Designing a minibinder against importin subunit beta-1

The target is importin subunit beta-1 from Mesangiospermae, possibly a single domain of it: MFVMPMLQSAAELSAHTSEADDEKLEYTNLLRNGILEAYSGIFQGIKNSTKTQLLIPHALHILQFLHSIYMEKDMDDVVMKTAIGVLGDLADTLGSNASSLFQQSLSSRDILSECLSSEDHLIKESAEWARLAIGRAIYV

The starting minibinder is: SRRRREAVFSVSFDADGRVTAVLGVRPGPDPEINRALIRFFRALLPHAKDPEVRAKIEEAIRALES

Predicted starting complex, target first:
Amino acid sequence: MFVMPMLQSAAELSAHTSEADDEKLEYTNLLRNGILEAYSGIFQGIKNSTKTQLLIPHALHILQFLHSIYMEKDMDDVVMKTAIGVLGDLADTLGSNASSLFQQSLSSRDILSECLSSEDHLIKESAEWARLAIGRAIYV
Amino acid sequence: SRRRREAVFSVSFDADGRVTAVLGVRPGPDPEINRALIRFFRALLPHAKDPEVRAKIEEAIRALES
């Protein structure tokens, strides 16, 4: 909870670095992945607690972060795999409280669809799990 | 339980939002991003009670400042 604003600040800085050279782009994608893994860890840490409602405002920011990096096109495969896991973790942790967030998200459907069509076995497996979790959150 | 050989940083939390582990941090070429990460790690210190975790956070800050 208390670290979420600082993690969001780092995410916002990394979301808008688009035309760097190859070394800067590689670092940016590794940073994006670390941020997404931290989000996943937070969701998994509080999943069975009474504090899950406190994540709703932060979930909106996470979805906005994913939209920003998805709009750059050619999203890194490692970042994509972690991103679909975060979408699943968000849905699994928040349940029906996430329904409007997913319905309003500009990129979550496109990210999910792209991952479900992936030739990478691990990405596709993660996407199948995330699809079920999101489905439970939306179609209660 | 993921391999982290390519991670820029890794931080673990418990259900109360306390920092339970910090693994490696790698400064990047953009000093503005490095300064944002310094602010992030400094914000972790009040939430880290384990002396080993606090030492790792301070080590991460020093790496980012270099």

All structures here are computed, and every gain or loss in binding is a prediction rather than a measurement.

What does G28→V do to a binder loop in which the glycine's backbone hydrogen bonds to the target's Y27? The mutant underperforms in silico, so the starting design remains the parent sequence. It cannot be placed on the target with confidence, which leaves no new contacts to inspect. One plausible reading is that a branched side chain is too bulky for this part of the loop.

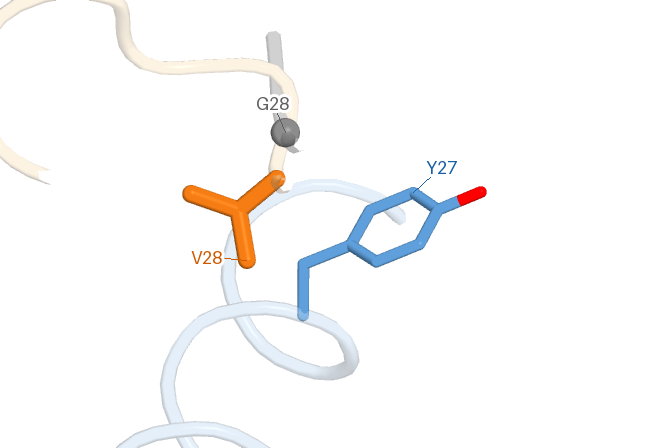
G28→V beside the target's Y27, with the old side chain in gray, the new one in orange and target residues in blue. In every panel, a dashed line is a polar contact in that particular model; the description keeps to bonds found in a majority of the models.

How does serine fare at the same spot beside the target's Y27, in G28→S? Predicted binding is about the same, and the parent sequence keeps its glycine. Serine preserves the backbone hydrogen bond and also rests against Y27, while the binder's H47 loses touch with the target's F2. There seems to be room for a small side chain, though no net benefit from it.

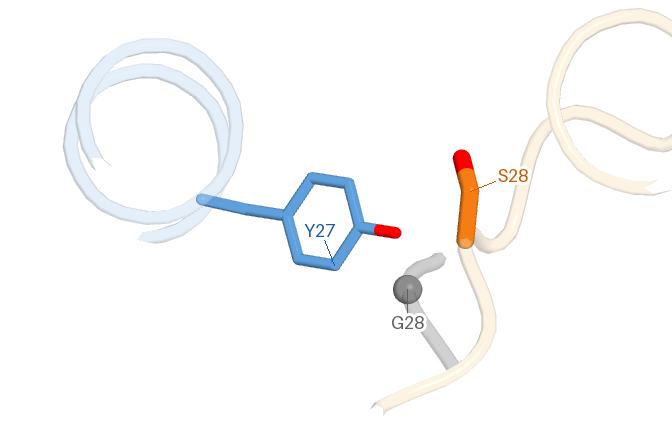
G28→S with the target's Y27.

What follows from V8→I, at a binder loop position that lies against the target's Y27, L30 and L31? Affinity is expected to stay much as it is, and the change is not kept. Isoleucine meets the same residues as valine, so its extra carbon apparently adds little to a hydrophobic contact that is already in place.

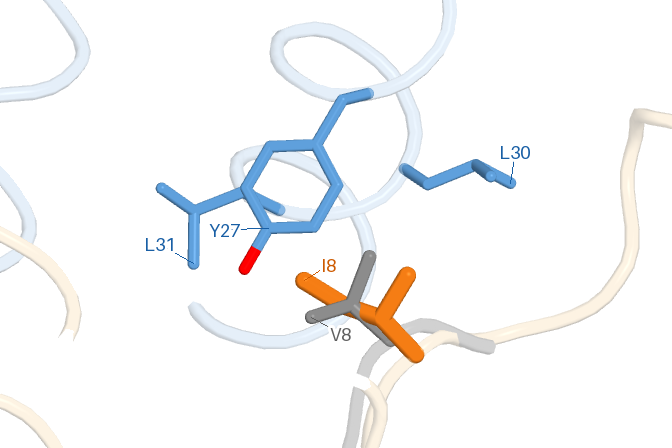
V8→I with the target's Y27, L30 and L31.

Does reversing a charge matter in R39→E, where an arginine on the binder's first helix only grazes the target's M6 and S9? In silico, the mutant is about level with the parent sequence, which stays as it is. Glutamate makes no lasting contact with the target, suggesting that charge counts for little at this edge of the interface.

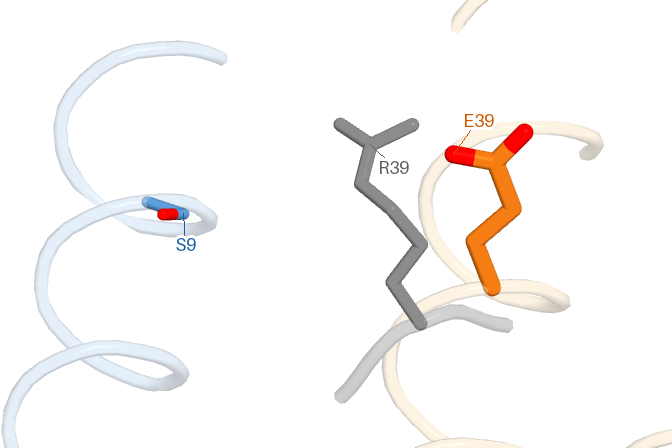
R39→E with the target's S9.

What happens with F40→H, which replaces a binder ring nestled against the target's M6 and L7? Predicted binding hardly moves, and phenylalanine is retained. The binder shifts on the target, with histidine touching S9 and A10 and hydrogen bonding to the backbone of A10. The binder's L44 gains contact with the target's M6, while its I33 leaves the target's L31. These gains and losses may roughly cancel.

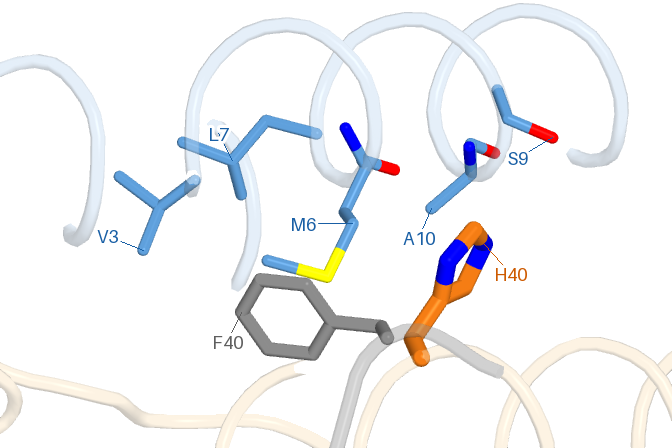
F40→H among the target's V3, M6, L7, S9 and A10.

What comes of P29→R, where a proline in the binder's loop sits against the target's K24 and Y27? This mutant is predicted to bind far more tightly and becomes the parent sequence. Arginine trades those contacts for a salt bridge with the target's D21, and a hydrogen bond appears between the backbones of the binder's V8 and the target's L30. The likely advantage is that a long, positive side chain reaches an acidic loop residue with which proline cannot pair.

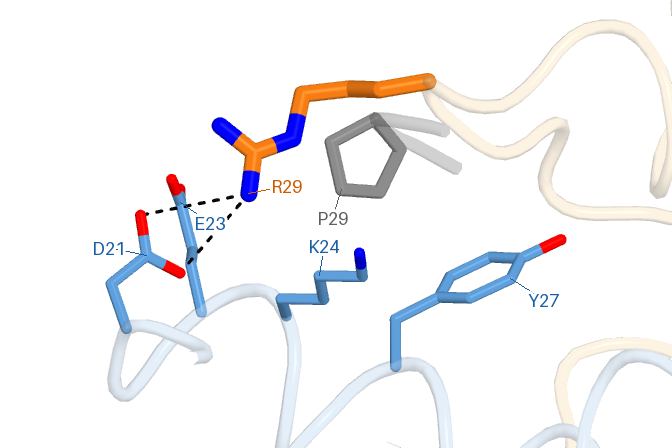
P29→R with the target's D21, E23, K24 and Y27.

How does the binder respond to R26→F, given that this loop arginine both lies against the target's Y27 and hydrogen bonds to it through the backbone? The change is expected to reduce affinity sharply and is dropped. Phenylalanine keeps the hydrogen bond but loses the packing, although the binder's R29 adds a salt bridge with the target's E23. Arginine's long, flexible chain may fit along the tyrosine in a way that a rigid ring cannot.

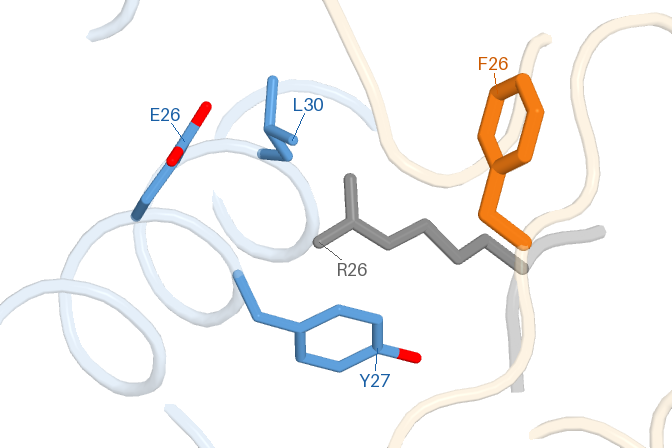
R26→F with the target's E26, Y27 and L30.

What about G28→Q, which puts a longer polar side chain where the binder's backbone bonds to the target's Y27? The mutant underperforms by a wide margin in silico, and glycine stays. No reliable bound arrangement emerges. Since serine is tolerated in the earlier parent sequence while valine is not, limited space is a reasonable explanation for all the results at this position.

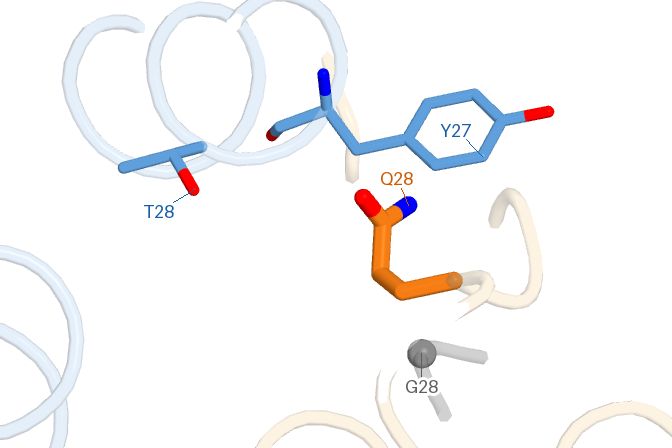
G28→Q with the target's Y27 and T28.

What is the effect of A43→I, enlarging a residue on the binder's first helix that touches the target's V3? Much weaker binding is predicted, so the parent sequence keeps alanine. The mutant's position on the target is uncertain. Isoleucine may be too large for the gap, preventing the helix from settling against the target.

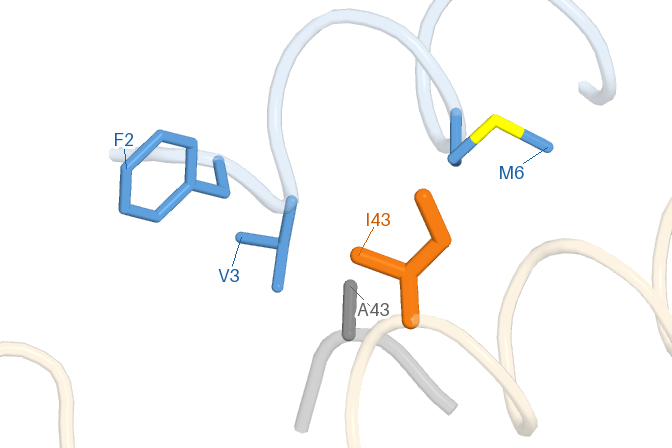
A43→I with the target's F2, V3 and M6.

Does N34→L make a difference, when this asparagine on the binder's helix only brushes the target's Y27? The mutant is predicted to bind more weakly and is set aside. Leucine finds no steady partner. Elsewhere, the binder's R3 gains a salt bridge with the target's E37, but its F13 and R26 stop packing against the target's G41 and Y27, respectively. The effect seems indirect, perhaps because asparagine helps shape the neighboring binder loop.

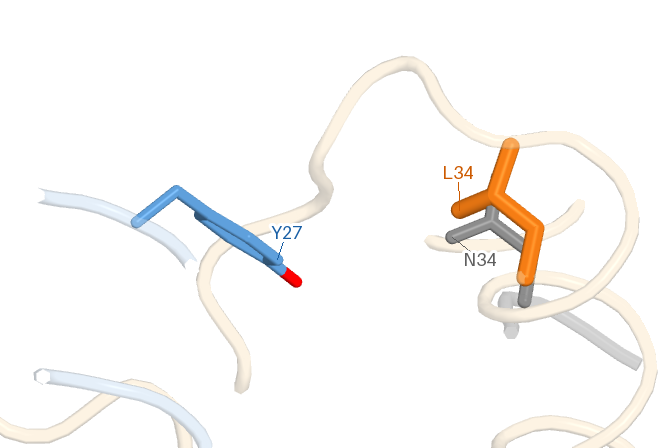
N34→L with the target's Y27.

How does I33→D play out, placing a charge where the binder's helix meets the target's L13 and L31? It is expected to reduce affinity, and isoleucine remains. Aspartate turns instead to the target's Y27 and forms a salt bridge with its K24. Further salt bridges join the binder's R29 and D30 to the target's E23 and K24, respectively. However, the binder loses the backbone bond from V8 to the target's L30, along with the packing of F13 on G41 and R26 on Y27. Exposed charge pairs probably do not repay the loss of a snug hydrophobic fit.

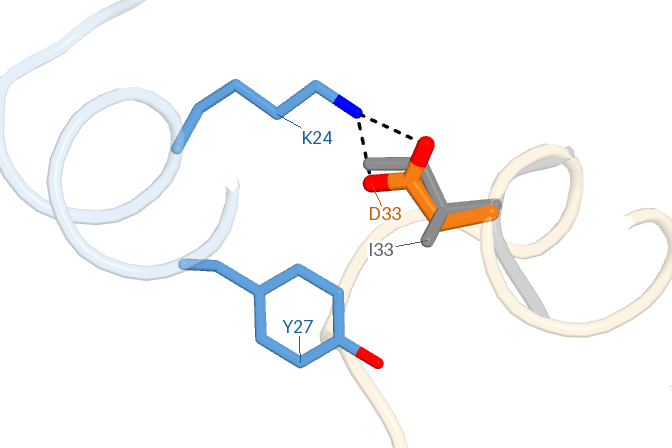
I33→D with the target's K24 and Y27, the old binder laid onto the new pose.

What does A36→E bring to a position on the binder's helix that rests on the target's A10? This mutant underperforms the parent sequence in silico and is not carried forward. Glutamate touches the target's A10 and L13 and hydrogen bonds to its S9, while the binder's R29 and L44 gain contacts with the target's E23 and V3. In exchange, the binder's F13, R26 and A43 lose their packing on the target's G41, Y27 and V3, respectively. Accommodating the larger, charged residue may disturb the fit elsewhere.

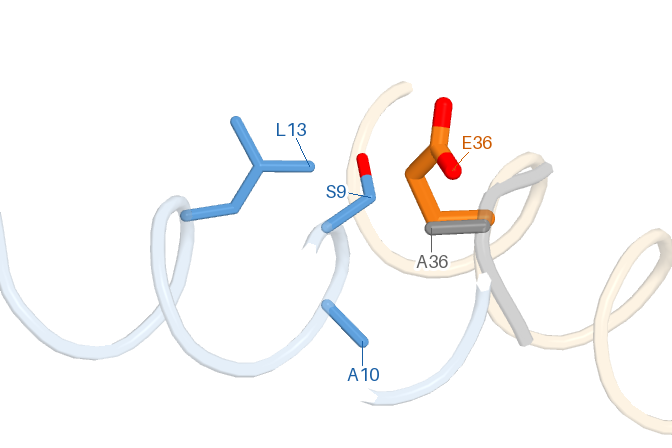
A36→E with the target's S9, A10 and L13.

What results from F13→I, where a ring on the binder's first strand covers the target's G41 and I42? Predicted binding is far weaker, and the ring is retained. Isoleucine touches I42 but not G41. The binder's A15 gains a backbone hydrogen bond with the target's G45 and its L44 reaches V3, but its R26, I33 and R39 lose their packing on the target's Y27, L13 and M6. A glycine leaves a shallow hollow on a helix surface, which a broad, flat ring probably fills better than a branched chain.

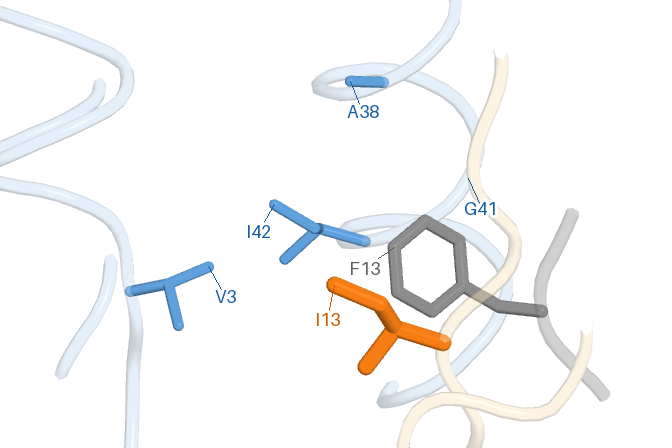
F13→I with the target's V3, A38, G41 and I42.

What does G24→P do at a binder loop position that has no consistent contact with the target? The mutant strongly outperforms in silico and becomes the parent sequence, now carrying G24→P/P29→R. Proline makes no steady target contact either. The binder's L44 gains contact with the target's V3, and its V8 loses the backbone bond to the target's L30, so the contacts do not explain the size of the gain. Because proline restricts backbone motion, it may hold the loop in a shape suited to binding.

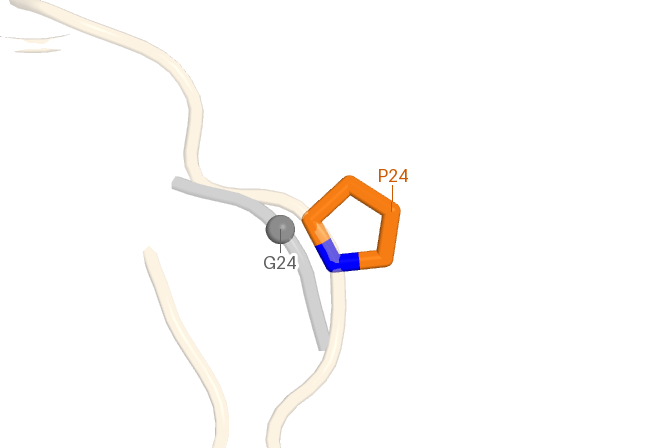
G24→P, with no target residue near enough to be drawn.

How does L37→S fare, replacing a leucine on the binder's helix that presses against the target's L31? A large drop in affinity is expected, so leucine stays. The computation yields no dependable placement for this mutant. A small, polar serine probably leaves a gap in the hydrophobic cluster around the target's L31, and it may also make the binder's helix less stable.

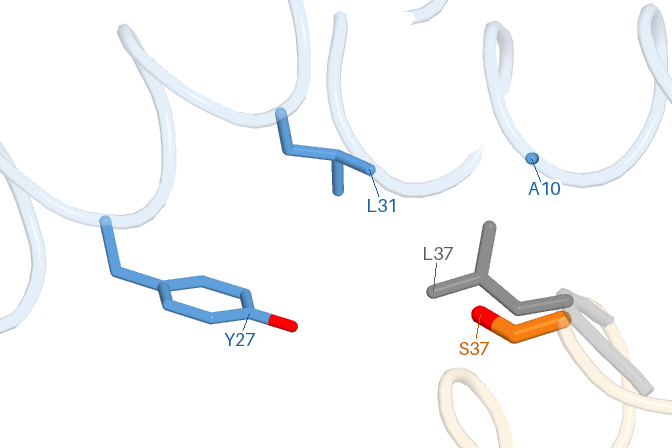
L37→S with the target's A10, Y27 and L31, the mutant laid onto the earlier design's pose.

What happens when E6→R reverses the charge of a binder loop residue that just skims the target's L30? The change is expected to enhance affinity, and it joins the parent sequence. Arginine lies against the target's V78 and makes a backbone hydrogen bond to its N33, while the backbone bond between the binder's V8 and the target's L30 returns. No salt bridge appears for R6, so the benefit may owe more to its reach and a better-seated loop than to charge pairing.

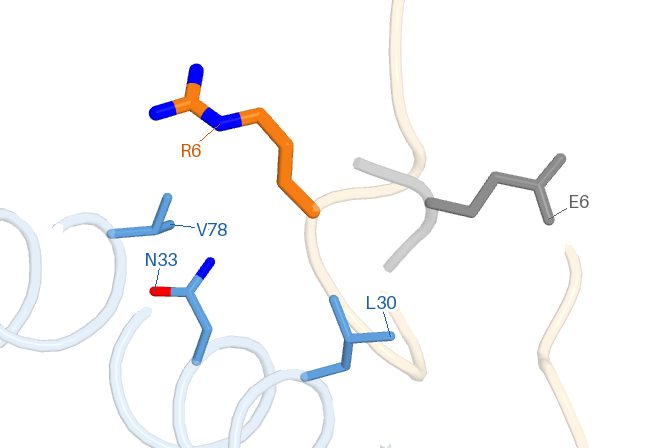
E6→R with the target's L30, N33 and V78, the old binder laid onto the new pose.

What is the consequence of D14→T, at a binder loop residue in only glancing contact with the target's G45? The mutant is predicted to bind much more weakly and is discarded. Threonine touches G45 just as lightly. Farther away, the binder's A36 gains contact with the target's S9, but its R6 loses both N33 and V78, and its V8 loses the backbone bond to L30. The local contacts offer no explanation, though aspartate often stabilizes turns and may do so here.

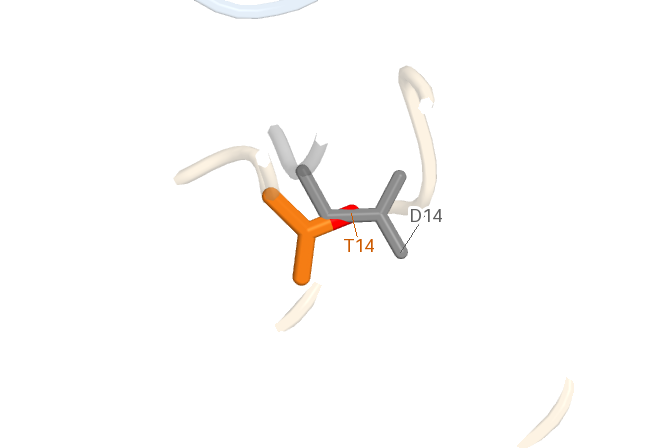
D14→T, with no target residue close enough to appear.

How does F9→T affect a binder loop whose phenylalanine sits over the target's L31, G34 and I35? It underperforms heavily in silico, leaving the parent sequence unchanged. The mutant has no well-defined position on the target. As with the binder's F13, the ring covers a helical glycine and its hydrophobic surroundings, a surface that threonine is probably too small and polar to fill.

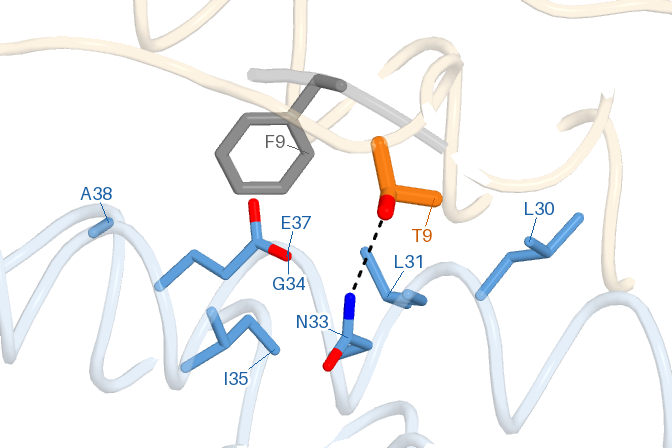
F9→T with the target's L30, L31, N33, G34, I35, E37 and A38.

The best design overall carries E6→R/G24→P/P29→R, has a confidently modelled interface and is predicted to bind far more tightly than the starting design. Its sequence is: SRRRRRAVFSVSFDADGRVTAVLPVRPGRDPEINRALIRFFRALLPHAKDPEVRAKIEEAIRALES

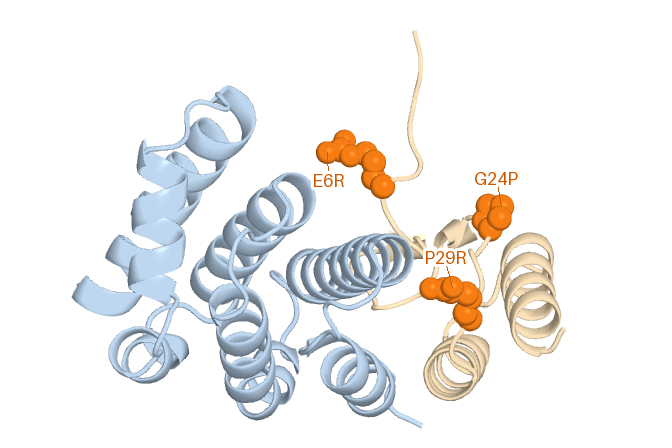
The whole final complex, with the target in pale blue, the binder in pale orange and the side chains of E6→R/G24→P/P29→R as orange spheres.

Against this target, the predictions favor a hydrophobic center, with the binder's V8, F9, I33 and L37 gathered around the target's L31. They favor aromatic rings at binder positions 9 and 13, over the target's G34 and G41, and aliphatic side chains at 33 and 37, while either valine or isoleucine serves at 8. The binder's F40 and L44 help cover the start of the target chain, although histidine is tolerated at 40. Small residues suit binder positions 28, 36 and 43. At the rim, arginine is preferred at 29 to pair with the target's D21, at 26 to lie along Y27, and at 6 to reach V78. Proline at 24, aspartate at 14 and asparagine at 34 are also favored despite little or no target contact, possibly because they maintain the binder's shape. The predictions argue against crowding the small positions, removing the rings at 9 and 13, or giving up central hydrophobic contacts for polar ones, even when new salt bridges appear.